The target was a putative endonuclease from Pontibacter.

Target sequence: MMQGEPHYFVYIFGDQTHENVEIGVAGDLYKLTHTQAVPGVESKTARLVYYEHYSAESDALHRQEQLTRDSLDHAIYLIESVNPNWLDLSDTLDN

Starting nanobody (VHH), numbered sequentially along the chain: DVQLQASGGGSVQAGGSLRLSCVASQNIYNIAVMGWYRQVPGSQRERVALIMTGGTFYAGSVEGRFTISRDNAKNSIYLQMNNLKPEDSAVYYCRAISDGDYWGQGTQVTVSS

This is the structural model for those sequences.
Amino acid sequence: MMQGEPHYFVYIFGDQTHENVEIGVAGDLYKLTHTQAVPGVESKTARLVYYEHYSAESDALHRQEQLTRDSLDHAIYLIESVNPNWLDLSDTLDN
Amino acid sequence: DVQLQASGGGSVQAGGSLRLSCVASQNIYNIAVMGWYRQVPGSQRERVALIMTGGTFYAGSVEGRFTISRDNAKNSIYLQMNNLKPEDSAVYYCRAISDGDYWGQGTQVTVSS
Repeated sequence: MMQGEPHYFVYIFGDQTHENVEIGVAGDLYKLTHTQAVPGVESKTARLVYYEHYSAESDALHRQEQLTRDSLDHAIYLIESVNPNWLDLSDTLDN
Repeated sequence: DVQLQASGGGSVQAGGSLRLSCVASQNIYNIAVMGWYRQVPGSQRERVALIMTGGTFYAGSVEGRFTISRDNAKNSIYLQMNNLKPEDSAVYYCRAISDGDYWGQGTQVTVSS
């Protein structure tokens, strides 16, 4: 089996209140969302509500730093600009 | 609600190419994730390609051969499929997640050896 391209995801998890988010980088976002091992997120109701894909780790880390530096309101705006109902995106990565 | 219409399937010999199209009923530039999935009878539907902010993500079996792209002016995504193999034969479905989770009807791709 040929090795695929490197994959890095910048993700946002949100809770039911839409007032708390966790922003991170993962190489295997499917595993992260399906093993319930998300650092800093204690609730089982947290959902993957936003993600971006990068082929270079440095680009993903730069993007994560940018998003983390921004306000919570900016993160909420970003989520709602593409996912206004905060739908759980984890199953987009299935299989 | 978003309506999705997939087209471009057909029959082709191994090594050939096809281009699938999926037209959305509304603007797609503000959609969280769009993509292509495929299903062979008797198997689970599998992810082929996703397009989202920042980039694209492919199943390992198609990486390097398939390219997903987006044309916001036409409210469309495409799947360019090159160097097709018999194992690529399936019904291909497009999907979009925005205010809801929407699926198009399938388009059949058949690759003969």

All structures and binding outcomes here came from computed models of the complex, not from measurements.

## Mutant 1: V33I, F57W, D99N

When V33I, F57W and D99N were introduced into the starting nanobody, our reference, predicted binding was greatly weakened. Val33 in CDR1 had rested against the target's Tyr51 and Thr92, Phe57 in CDR2 against its His7, Phe9, His53 and Leu93, and the backbone of Asp99 in CDR3 had hydrogen-bonded to its Asn85. The mutant could not be docked reliably. Added bulk may have crowded the interface, but no single swap could be blamed.

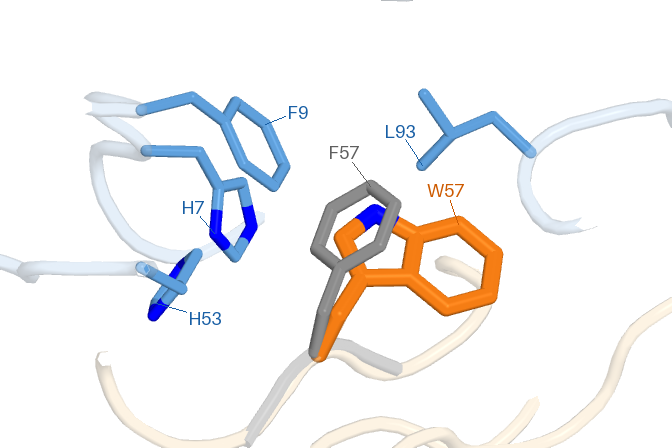
F57W overlaid on the reference pose near target His7, Phe9, His53 and Leu93, with the old side chain gray, the new one orange and target residues blue. Each close-up shows one of several predicted models, with close polar atoms joined by dashes; the description keeps to bonds found in a majority of the models.

## Mutant 2: D101E

Where D101E was made, predicted affinity fell steeply. Asp101 in CDR3 had sat close to a like charge, the target's Asp91. Glutamate kept that charge on a longer arm and perhaps worsened the repulsion, though there was no trustworthy pose in which to check.

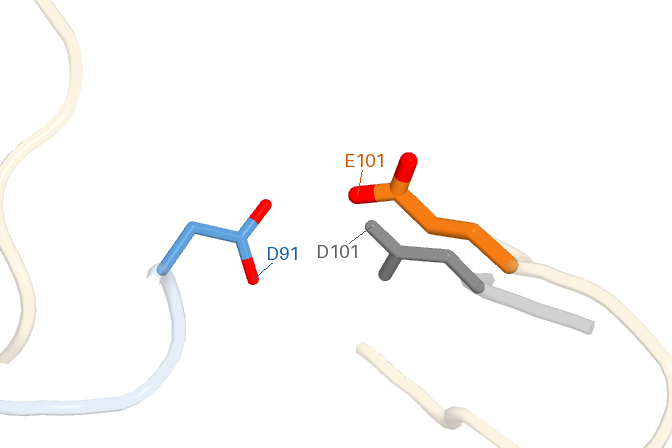
D101E beside target Asp91.

## Mutant 3: M52S

On introducing M52S, we saw much looser predicted binding. Met52 in CDR2 had lain along the target strand at Tyr51, Glu52 and His53. Serine, short and polar, probably could not cover that surface, and the nanobody found no convincing placement.

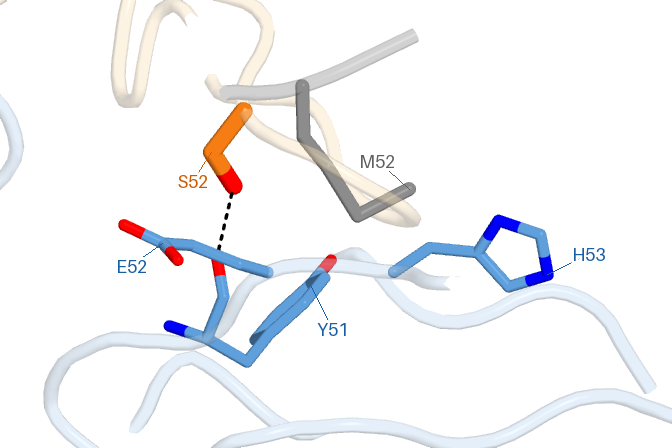
M52S beside target Tyr51, Glu52 and His53.

## Mutant 4: T53V

With T53V, the modelled association seemed to improve. This CDR2 residue leaned on the target's Glu52 both before and after, so the contacts did not explain the gain. Valine keeps threonine's branched shape with a methyl in place of the hydroxyl, which may have made it easier to bury. This mutant became the reference.

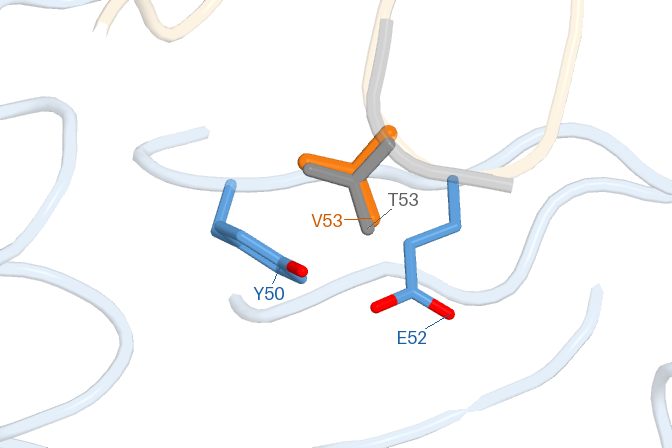
T53V with target Tyr50 and Glu52.

## Mutant 5: F57S

Swapped into the reference, F57S badly impaired predicted binding. The phenyl ring had nestled among the target's His7, Phe9, His53 and Leu93, whereas serine only grazed His53. The binder's Glu63 and Ile97 also lost touch with target Glu5 and Thr92, respectively. Framework Arg47 traded a hydrogen bond to the backbone of target Leu93 for a salt bridge with target Asp94, apparently too little to replace the lost packing.

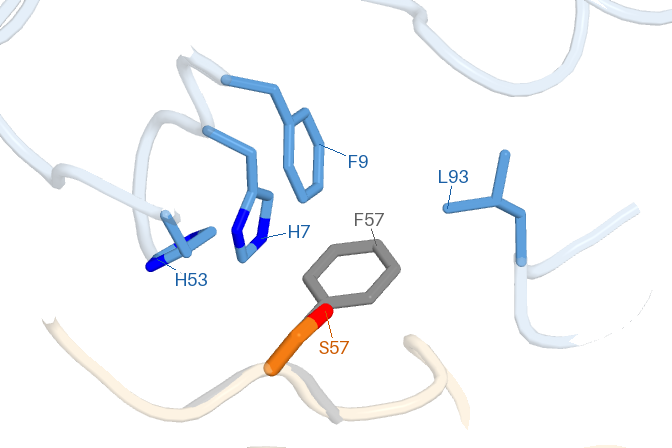
F57S with target His7, Phe9, His53 and Leu93.

## Mutant 6: Y29D, G54R, F57S

When Y29D, G54R and F57S went in together, predicted binding was greatly improved. Gly54 in CDR2 had only brushed the target's His53. Arg54 lay against target Glu52 and Tyr54 and hydrogen-bonded to the His53 backbone through both its main chain and its side chain. Next door, Val53 gained contact with target Tyr50, although the binder's Ala32 drew away from target Leu89.

Binder position 29 made no lasting contact either way, and Ser57 merely skimmed target Phe9. Since F57S alone had hurt, the new grip on the strand plausibly outweighed the missing ring, though G54R was never tried by itself. All three swaps were carried forward in the new reference.

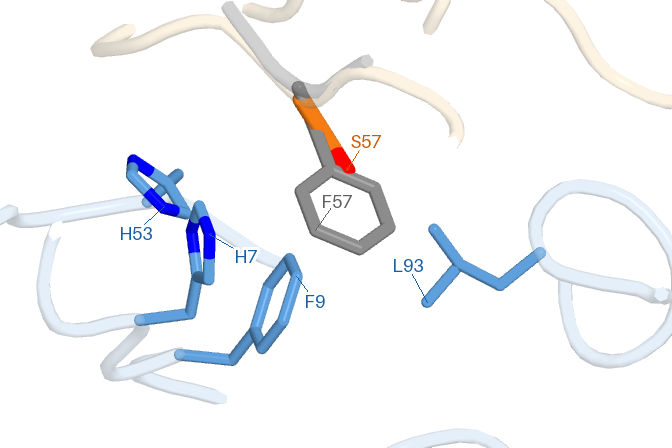
F57S in this triple mutant, with target His7, Phe9, His53 and Leu93.

## Mutant 7: A32N, R54W, T56S

Where A32N, R54W and T56S were made, predicted affinity dropped sharply. The nanobody shifted, and Asn32 bonded to the backbone of target Ser81 in place of Ala32's main-chain pairing with target Val82. Trp54 lay against the target's Tyr51 and Glu52, but neither it nor Ser56 kept the hydrogen bonds to its His53. Framework Tyr37 moved its bond from the backbone of target Thr92 to that of Asp91. Together, the swaps seemed to have pulled the interface out of register.

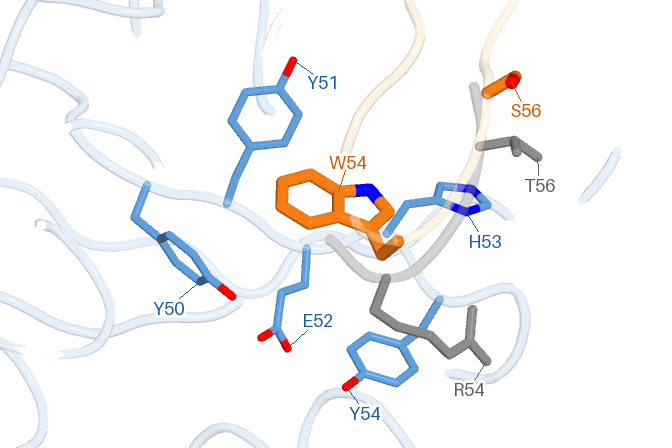
R54W and T56S with target Tyr50, Tyr51, Glu52, His53 and Tyr54.

## Mutant 8: R54Y

On introducing R54Y, we saw looser predicted binding. The new tyrosine kept the contact with target Glu52 and the main-chain pairing with target His53. It lost arginine's side-chain bond to the His53 backbone and its contact with the target's own Tyr54. This suggested that arginine's long, flexible hydrogen-bond donor offered something a rigid ring could not.

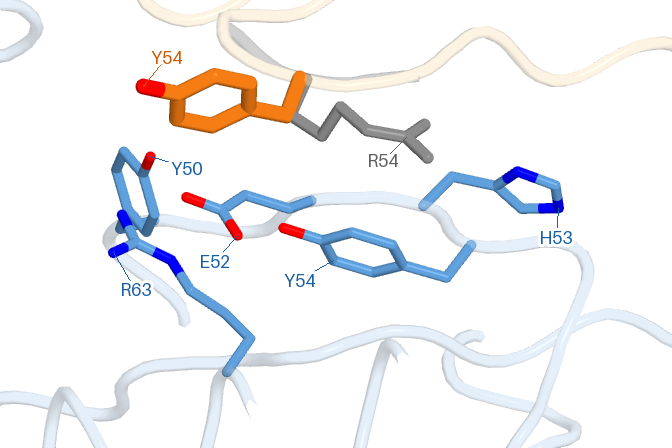
R54Y with target Tyr50, Glu52, His53, Tyr54 and Arg63.

## Mutant 9: S98D

With S98D, the modelled association seemed to deteriorate severely, leaving no dependable pose. Ser98 in CDR3 had sat at the fringe of the target's Val82, Asn83, Pro84 and Leu87. That patch offers no positive charge, so a larger, charged side chain may have been costly to tuck against it.

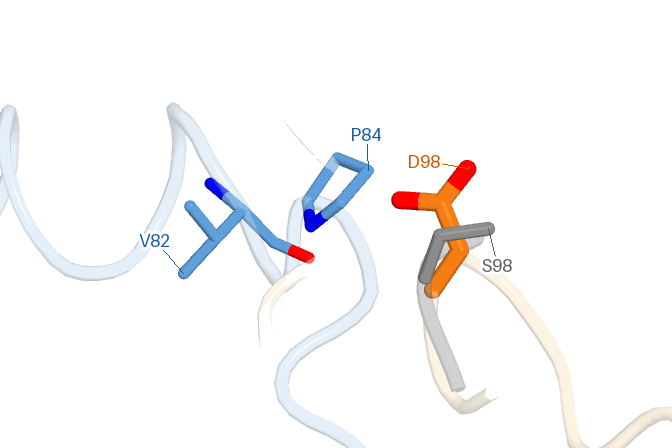
S98D overlaid on the reference pose near target Val82 and Pro84.

## Mutant 10: G55V, R95E, D101G

Swapped into the reference, G55V, R95E and D101G heavily impaired predicted binding, and no credible complex formed. The binder's Arg95 had made a salt bridge with target Asp91, so reversing its charge probably turned attraction into repulsion. Removing the binder's Asp101 from beside Asp91 did not compensate. Valine might also have strained CDR2 at Gly55, which had lightly touched target His53, but these effects could not be separated.

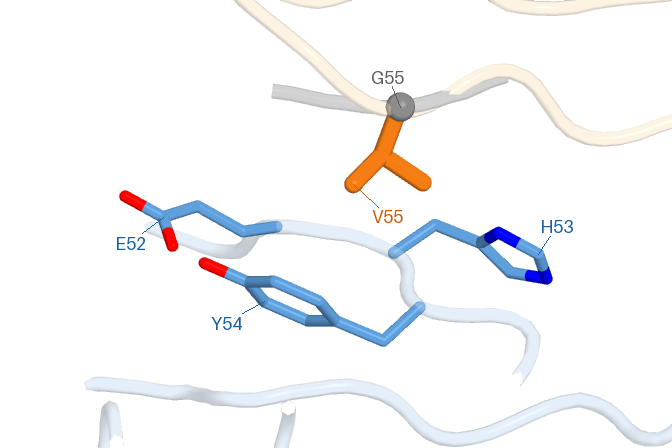
G55V overlaid on the reference pose near target Glu52, His53 and Tyr54.

## Mutant 11: A32P

When A32P was introduced, predicted binding was drastically weakened. Ala32 in CDR1 had sat against target Val82 and paired with it backbone to backbone. Proline lacks an amide hydrogen and restricts the main chain, either of which could have broken that pairing, though the mutant's placement was too uncertain to tell.

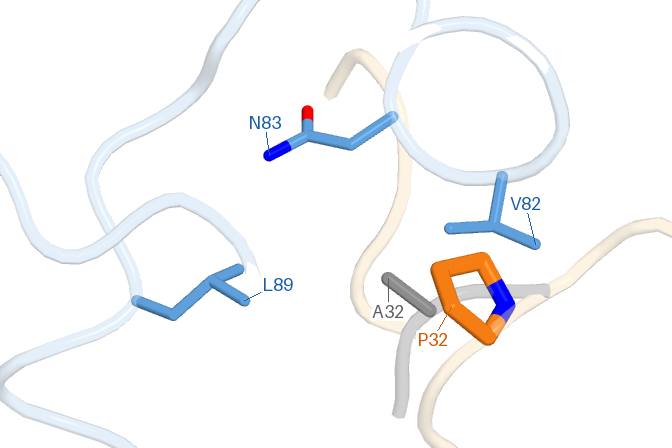
A32P overlaid on the reference pose near target Val82, Asn83 and Leu89.

## Mutant 12: A32S

Where A32S was made, predicted affinity slid a long way. Yet serine kept both the backbone bond and the contact with target Val82, and the only visible loss was between the binder's Arg54 and target Tyr54. The contacts hardly accounted for so large a drop. Possibly a hydroxyl was unwelcome against the nonpolar valine.

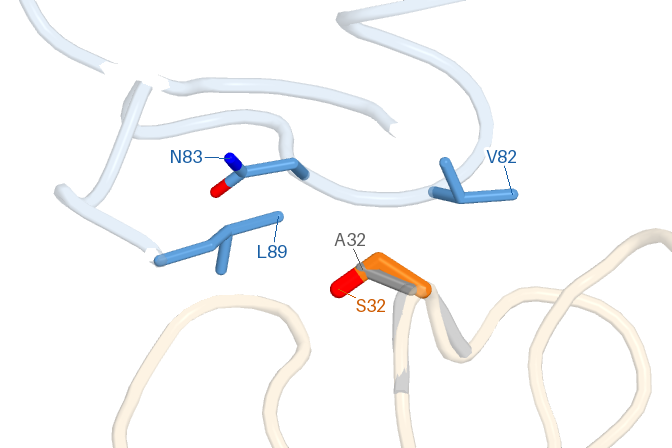
A32S with target Val82, Asn83 and Leu89.

## Mutant 13: N30D, M52I, G55V

On introducing N30D, M52I and G55V, we saw far looser predicted binding and no settled pose. The binder's Asn30 had only skimmed target Ser81 and Val82, and its Gly55 only target His53, while Met52 had covered the target strand. Isoleucine is hydrophobic too, but shorter and branched, so it may have fitted that surface poorly. The new charge or the lost glycine could also have contributed.

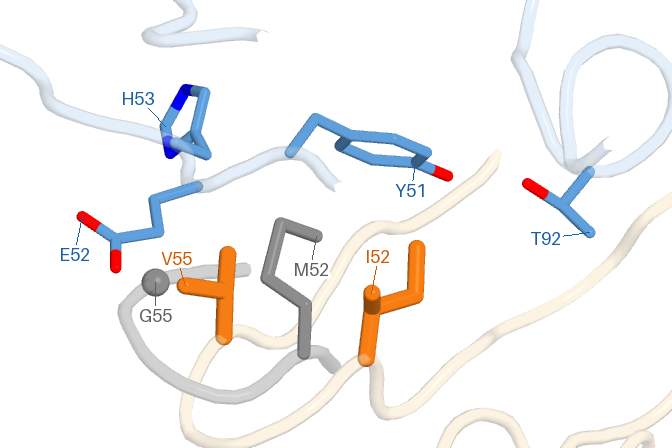
M52I and G55V with target Tyr51, Glu52, His53 and Thr92.

## Mutant 14: R95N

With R95N, the modelled association seemed to deteriorate greatly, and the nanobody could not be placed with confidence. Asparagine is neutral and much shorter than arginine, so it could not replace the salt bridge to target Asp91. As a lone swap, this was more direct evidence that the charge pair mattered.

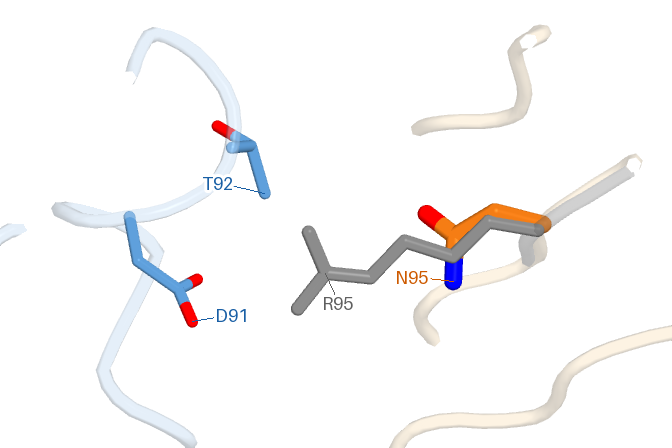
R95N overlaid on the reference pose near target Asp91 and Thr92.

## Mutant 15: T56I

Swapped into the reference, T56I did not appreciably alter predicted binding. This CDR2 residue bonded to target His53 through its backbone, and isoleucine kept that bond, which probably explained the tolerance. Elsewhere, the binder's Arg47 gained a salt bridge with target Asp94 but left Leu93, its Ile97 lost target Leu87, and its Arg54 came near the like charge of target Arg63. The swap was not kept.

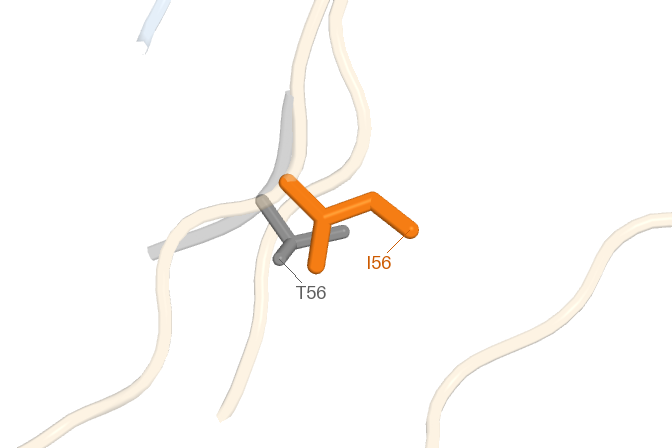
T56I, with no target residue near enough to be drawn.

## Mutant 16: M52W, T56S, D99E

When M52W, T56S and D99E were introduced, predicted binding was much weakened, with no reliable pose. The binder's Thr56 and Asp99 had used their backbones to bond to target His53 and Asn85, which conservative swaps might have preserved. A bulky indole where Met52 had lain against the target strand was the likelier problem, though it was not tested alone.

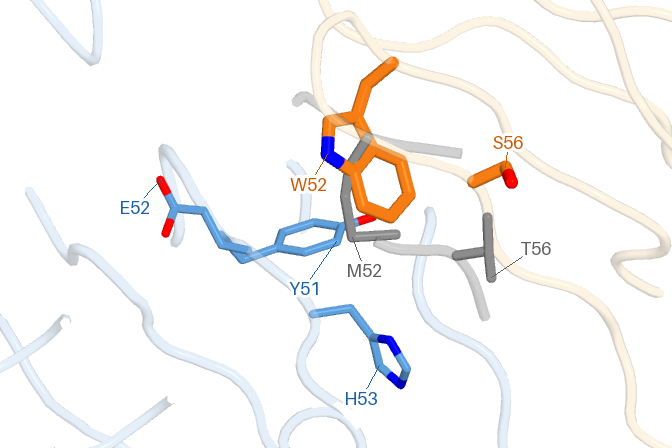
M52W and T56S with target Tyr51, Glu52 and His53.

## Mutant 17: V33A, S57Y, I97D

Where V33A, S57Y and I97D were made, predicted affinity plunged, and no clear binding mode remained. The binder's Ile97 had rested on target Leu87 and Leu89, a greasy surface ill suited to aspartate. Alanine at 33 offered less to the target's Tyr51 and Thr92, and tyrosine at 57 added bulk where serine had just reached its Phe9. Lost hydrophobic packing was a plausible cause, but each swap's share was unknown.

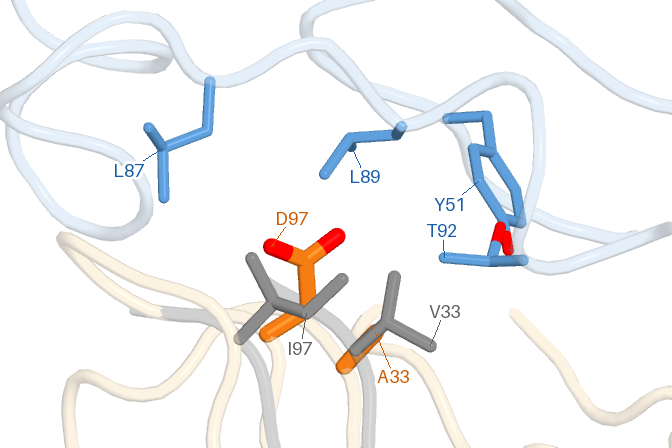
I97D and V33A overlaid on the reference pose near target Tyr51, Leu87, Leu89 and Thr92.

## The best design and what the target wants

The best design was mutant 6, which carried Y29D, T53V, G54R and F57S and was predicted to bind far better than the starting nanobody, with a confidently modelled interface.

Final sequence: DVQLQASGGGSVQAGGSLRLSCVASQNIDNIAVMGWYRQVPGSQRERVALIMVRGTSYAGSVEGRFTISRDNAKNSIYLQMNNLKPEDSAVYYCRAISDGDYWGQGTQVTVSS

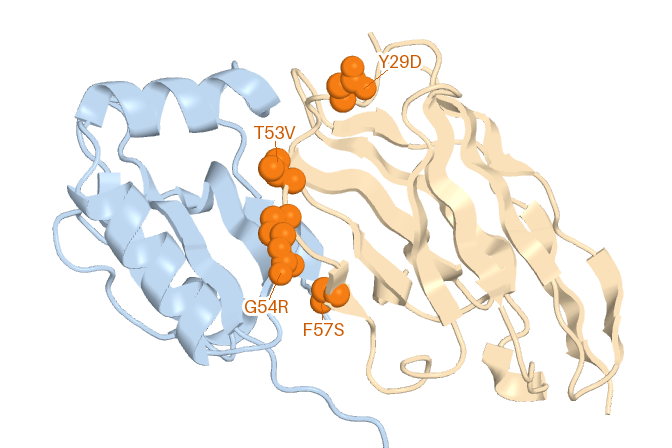
The whole final complex, with the target pale blue, the binder pale orange and the side chains that differ from the start as orange spheres.

The predictions favored a CDR2 fitted closely to the target strand from Tyr50 to Tyr54. On the binder, that meant a flexible, nonpolar methionine at 52, valine over threonine at 53, and arginine over an aromatic ring at 54, with the backbones of 54 and 56 bonding to target His53. Position 56 accepted either threonine or isoleucine. The ring at 57 was dispensable only alongside Y29D and G54R.

Around the target's stretch from Val82 to Asn95, the models favored a small, nonpolar Ala32 paired with target Val82, Val33 against target Tyr51 and Thr92, a hydrophobic Ile97 over target Leu87 and Leu89, and a positive Arg95 opposite target Asp91. The binder's Tyr37 and Leu50 added support at target Thr92, its Arg47 at target Leu93 and Asn95, and its Asp99 backbone at target Asn85.

The predictions argued against putting proline or a polar side chain at binder position 32, shrinking Met52, removing the charge of Arg95, placing an acid at 98 or lengthening the one at 101. Changes to the binder's Val33, Gly55, Ile97 and Asp99 were tried only in combinations, so the case for leaving those alone was less certain.